Student: The target is a zinc ribbon family protein from Tissierellia: MSFFNIYVERENMDFYQPILCSFCGKYGRYEAYIEYHVLRFFCIPLFIVKKKFFAVSTCCNNVYLIKNREKGFMIKRKQGHNVFLLEKDLELLTENDCHGTEAAL

The starting nanobody is: EVKLVESGGGLVQPGGSLRLSCAASGSISSFYEMGWYRQTPGKQRDLVADINNGGFTEYGDSVKGRFTISRDNTKNTVYLQMNSLKPEDTAVYYCYGATESDLVYWGQGTQVTVSS

Tutor: Every structure and outcome here comes from a computer prediction, not an assay.

Student: Numbering sequentially along each chain, what happens on changing the binder's phenylalanine 56 to tryptophan and serine 101 to arginine?

Tutor: The pair is predicted to be neutral, so the starting design remains our template, the best so far. Phe56 in CDR2 rests on target Val49, while Ser101 in CDR3 only grazes target Arg77. The new side chains cannot be placed reliably.

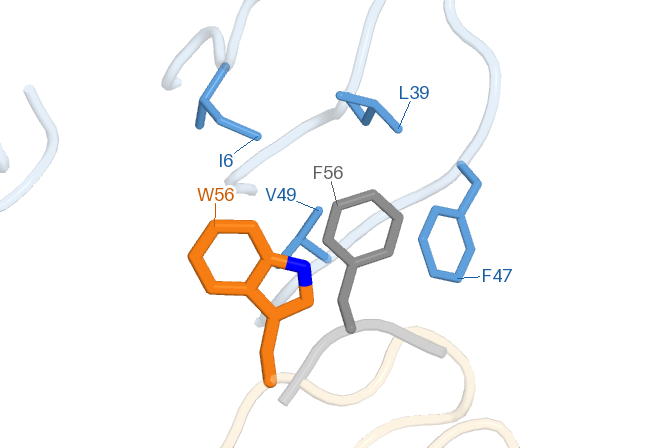
Phenylalanine 56 to tryptophan near target Leu39, Phe47 and Val49, with the old side chain gray, the new orange and target residues blue. In every panel, a dashed line is a polar contact in that particular model; a bond that most other predictions lack is treated as absent in the text.

Student: What about aspartate 102 to phenylalanine?

Tutor: That design is a poorer predicted binder. Asp102 in CDR3 forms a salt bridge with target Lys51, lies against target Phe73 and Arg77, and makes a backbone hydrogen bond to the latter. The new pose is uncertain, but losing the negative charge plausibly hurts. Asp102 stays.

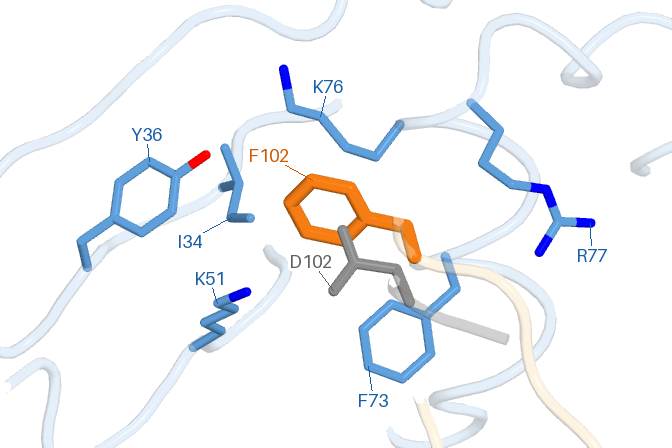
Aspartate 102 to phenylalanine among target Lys51, Phe73, Lys76 and Arg77.

Student: And asparagine 52 to threonine with leucine 103 to methionine?

Tutor: Together they are predicted to destabilize the complex, and neither is kept. Asn52 in CDR2 hydrogen-bonds to the backbone of target Val49, and Leu103 in CDR3 leans on target Arg77. Either contact might suffer, but there is no dependable pose to show it.

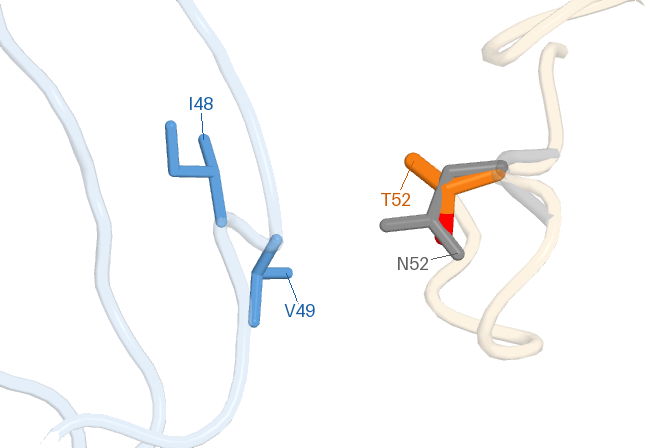
Asparagine 52 to threonine, overlaid on the template's pose beside target Ile48 and Val49.

Student: Suppose we take asparagine 52 to serine and leucine 103 to isoleucine?

Tutor: This is also a poorer predicted binder, so the template stands. Serine may be too short to reach the target backbone, or isoleucine's branching may fit target Arg77 less well. With the pose unresolved, both are guesses.

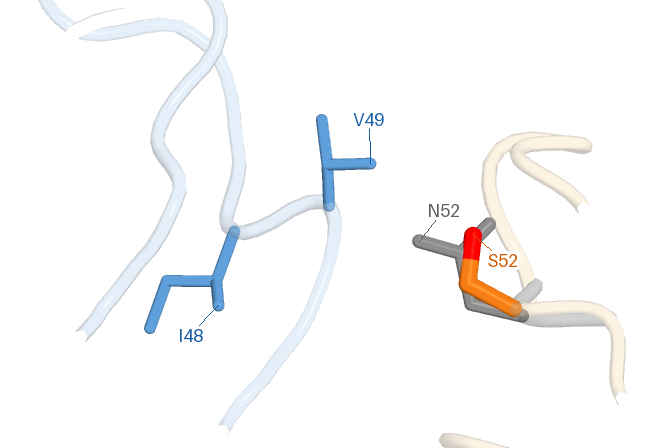
Asparagine 52 to serine, overlaid on the template's pose beside target Ile48 and Val49.

Student: How do tyrosine 32 to valine and aspartate 50 to glutamine fare?

Tutor: They are predicted to be deleterious and are dropped. Tyr32 in CDR1 lies against target Lys51, and Asp50 in CDR2 pairs with the opposite charge of target Lys50. The new arrangement is unclear, but losing either the ring or the charge could explain it.

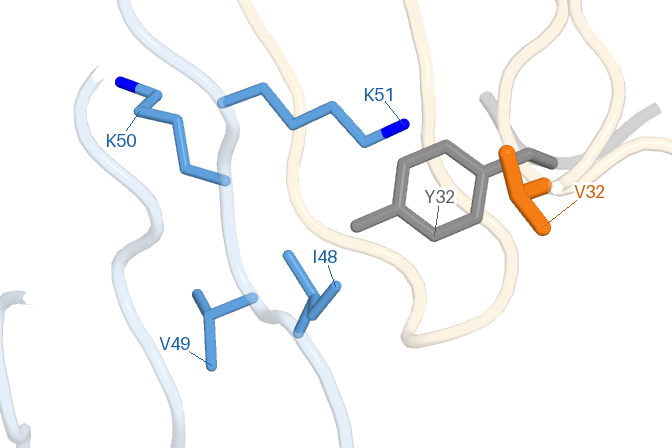
Tyrosine 32 to valine near target Ile48, Lys50 and Lys51.

Student: What of tyrosine 32 to phenylalanine with valine 104 to isoleucine?

Tutor: Predicted binding is about the same, and the template is unchanged. Phe32 retains target Lys51 and adds Ile48. In CDR3, Val104 touches target Phe73, and isoleucine also reaches target Glu70. Extra contacts need not mean a better design.

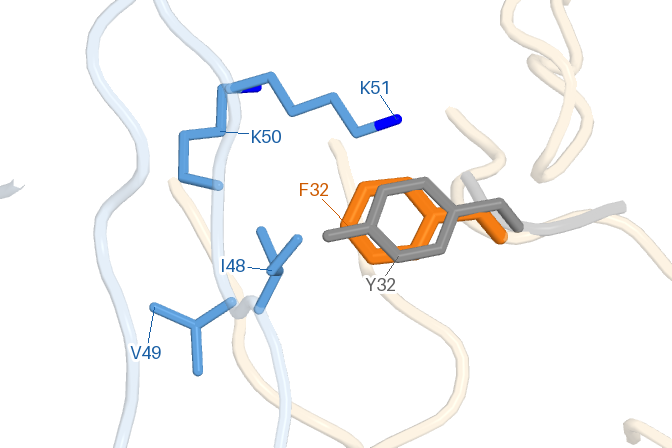
Tyrosine 32 to phenylalanine near target Ile48 and Lys51.

Student: And alanine 98 to valine?

Tutor: It is predicted to stabilize the complex, and this design becomes the template. This CDR3 residue meets target Phe73 both before and after. Valine's extra methyl groups probably fill the space beside the aromatic ring more snugly.

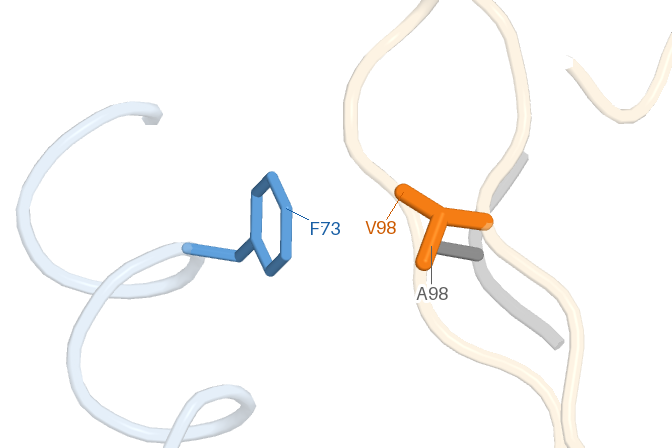
Alanine 98 to valine beside target Phe73.

Student: What does asparagine 52 to threonine do alone?

Tutor: It gives a poorer predicted binder, so Asn52 stays. No trustworthy pose emerges, but this time the substitution is isolated. Asparagine's amide probably reaches the backbone of target Val49 in a way the shorter threonine cannot, which also fits the serine design.

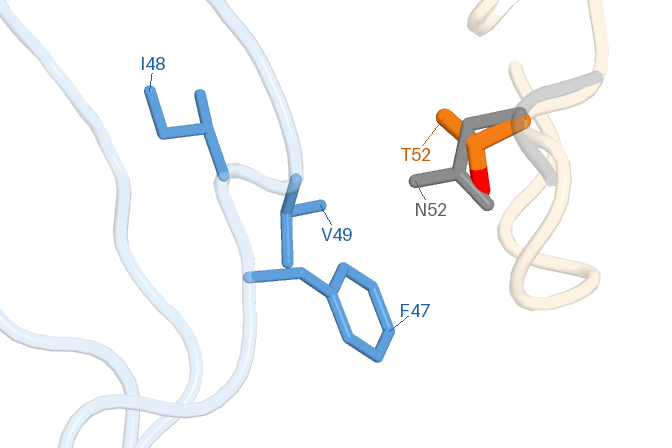
Asparagine 52 to threonine, overlaid on the template's pose near target Phe47, Ile48 and Val49.

Student: How about tyrosine 32 to phenylalanine with phenylalanine 56 to arginine?

Tutor: That pair is predicted to be strongly deleterious and is discarded. In this template, Tyr32 touches target Lys51 and Phe73, and Phe56 sits against target Leu39, Phe47 and Val49. The new pose is uncertain. Since Phe32 appears in an earlier neutral design, suspicion falls on putting charged arginine against that hydrophobic patch.

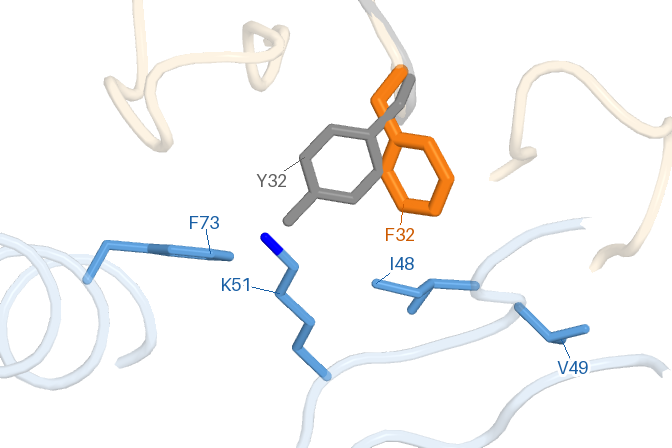
Tyrosine 32 to phenylalanine, overlaid on the template's pose near target Ile48, Lys51 and Phe73.

Student: What follows from serine 30 to arginine and glutamate 58 to aspartate?

Tutor: The predicted effect is neutral, and neither is carried forward. Position 30 in CDR1 makes no lasting target contact with either side chain. In CDR2, Asp58 preserves Glu58's salt bridge to target Lys50, suggesting that either length of acid serves here.

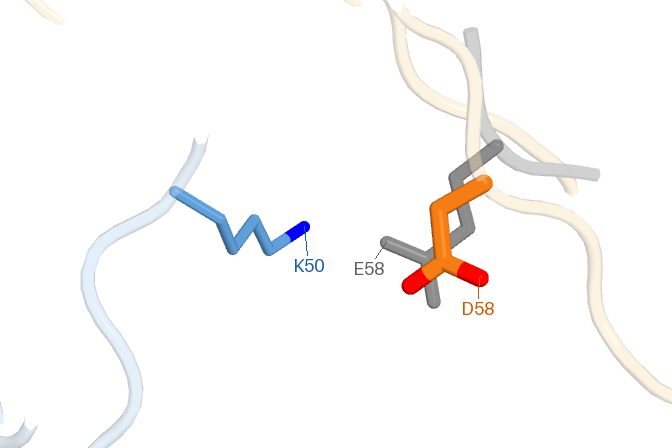
Glutamate 58 to aspartate beside target Lys50.

Student: And tyrosine 32 to phenylalanine with glycine 54 to phenylalanine?

Tutor: This design is a better predicted binder, and both substitutions enter the template. Gly54 in CDR2 hardly reaches target Phe47, whereas Phe54 settles against it. Phe32 trades target Phe73 for Ile48 while keeping Lys51, and the binder's framework Gln44 gains a hydrogen bond to the backbone of target Lys88. Covering target Phe47 is a plausible cause, though no design isolates it.

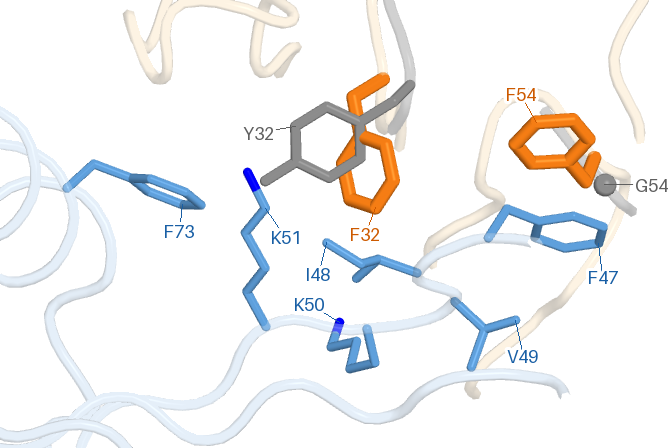
Tyrosine 32 to phenylalanine and glycine 54 to phenylalanine near target Phe47, Ile48, Lys51 and Phe73.

Student: What about glutamate 33 to aspartate?

Tutor: It is predicted to destabilize the complex, so Glu33 remains. From CDR1, glutamate forms salt bridges to target Lys50 and Arg69, but aspartate holds only Arg69. The charge is identical, so reach seems to matter more here than at position 58.

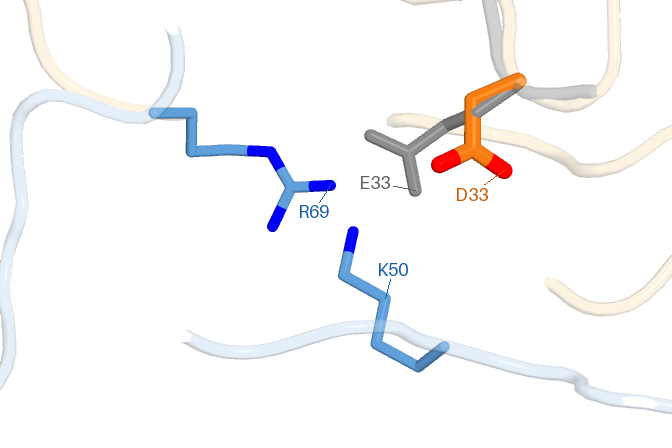
Glutamate 33 to aspartate with target Lys50 and Arg69.

Student: How do phenylalanine 54 to valine and valine 104 to tryptophan do?

Tutor: They make a far better predicted binder, which becomes the template. Val104 by now touches target Glu70 and Phe73, and tryptophan extends to Arg69 as well. The binder's framework Trp106 gains contact with target Glu70. Val54 still meets target Phe47, although binder Phe56 loses it. The broad indole probably suits this helical surface, but the two substitutions cannot be credited separately.

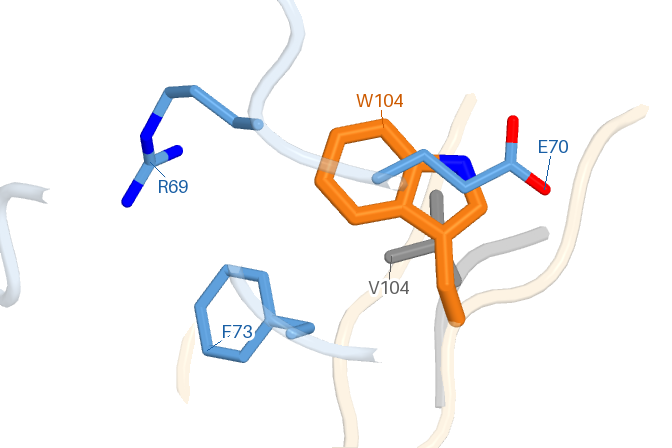
Valine 104 to tryptophan beside target Arg69, Glu70 and Phe73.

Student: Then phenylalanine 56 to tryptophan with tryptophan 104 to glutamate?

Tutor: These are predicted to destabilize the complex greatly, and the template holds. Glu104 loses target Arg69 and Phe73 and puts a negative charge beside target Glu70, which likely repels it. Trp56 keeps target Val49 but exchanges Leu39 for Ile6. A new salt bridge from binder Asp102 to target Lys76 evidently cannot compensate.

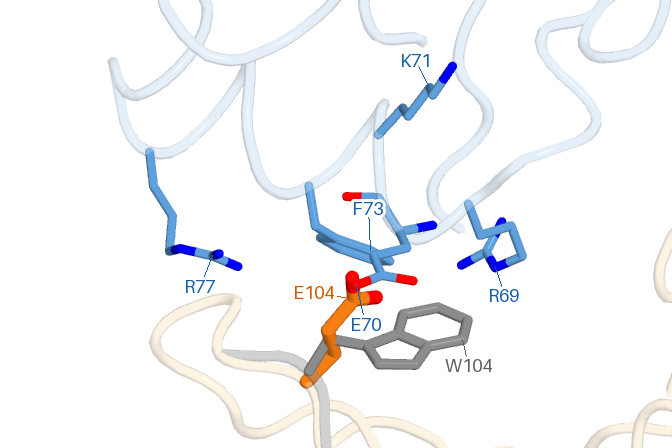
Tryptophan 104 to glutamate near target Arg69, Glu70 and Phe73.

Student: And phenylalanine 56 to leucine with tryptophan 104 to tyrosine?

Tutor: That is a far poorer predicted binder, so neither is adopted. Leu56 holds target Val49 but loses Leu39, while Tyr104 touches the same residues as tryptophan. Binder Phe32 gains target Val49, and binder Gln44 loses its hydrogen bond. Smaller side chains may cover both patches less fully, though the contacts alone hardly explain so large a drop.

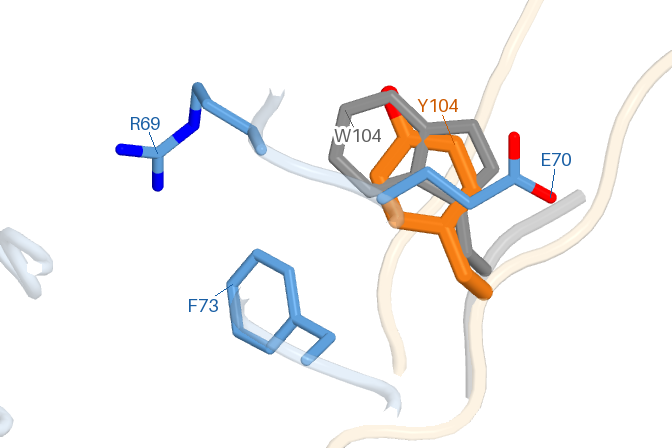
Tryptophan 104 to tyrosine near target Arg69, Glu70 and Phe73.

Student: What happens with phenylalanine 32 to leucine and aspartate 102 to glutamate?

Tutor: The combination is predicted to be deleterious and is set aside. Leu32 loses target Ile48 and only brushes Lys51. Glu102 keeps aspartate's contacts and adds a salt bridge to target Lys76, but binder Glu33 parts from target Lys50, and binder Gln44 loses its hydrogen bond. The losses apparently outweigh the gain.

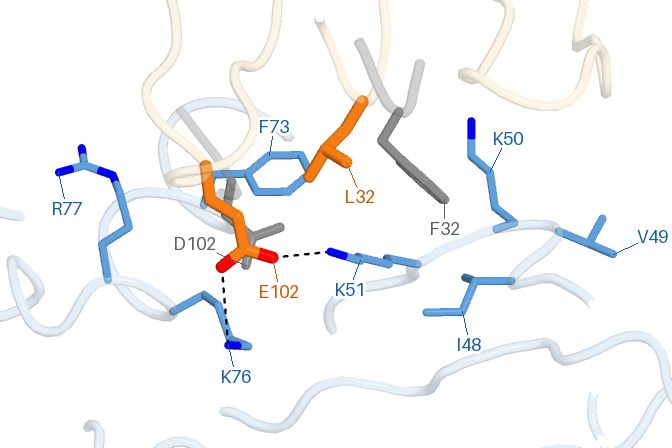
Aspartate 102 to glutamate and phenylalanine 32 to leucine near target Ile48, Lys51, Lys76 and Arg77.

Student: Which design is best overall?

Tutor: The template carrying Phe32, Val54, Val98 and Trp104 is a far better predicted binder than the start, with moderate confidence in its modelled interface. Its sequence is: EVKLVESGGGLVQPGGSLRLSCAASGSISSFFEMGWYRQTPGKQRDLVADINNVGFTEYGDSVKGRFTISRDNTKNTVYLQMNSLKPEDTAVYYCYGVTESDLWYWGQGTQVTVSS

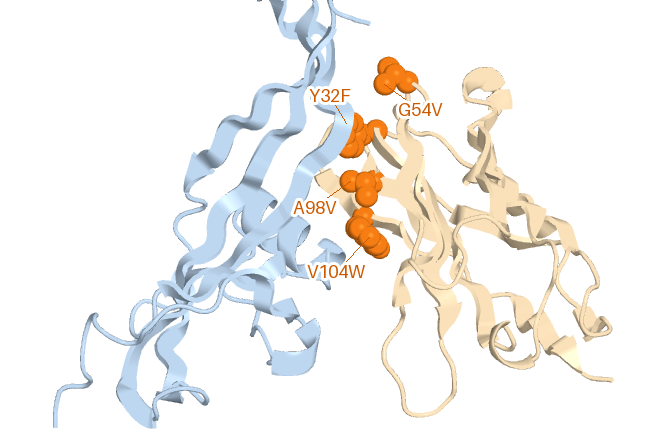
The whole final complex, with the target pale blue, the binder pale orange and side chains that differ from the start as orange spheres.

Student: So what does this target want from a binder?

Tutor: The predictions favor hydrophobic cover on two surfaces. On the helical one, binder Val98 meets target Phe73, and Trp104 spreads over target Arg69, Glu70 and Phe73. On the strands, they favor a binder ring at 32 against target Lys51, a nonpolar side chain at 54 on target Phe47, and Phe56 on target Leu39 and Val49.

They also favor keeping the binder's polar anchors: Glu33 reaching target Lys50 and Arg69, acids at 50 and 58 facing target Lys50, Asp102 paired with target Lys51, and Asn52 bonded to the backbone of target Val49.

They disfavor shortening Glu33 or replacing Asn52 with threonine. Less certainly, since the evidence comes from paired substitutions, they disfavor smaller side chains at 32, 56 and 104 than these rings, arginine at 56, glutamate at 104, and a neutral residue at 50. At 102, where a single substitution tests it, they favor the acid over a hydrophobic ring.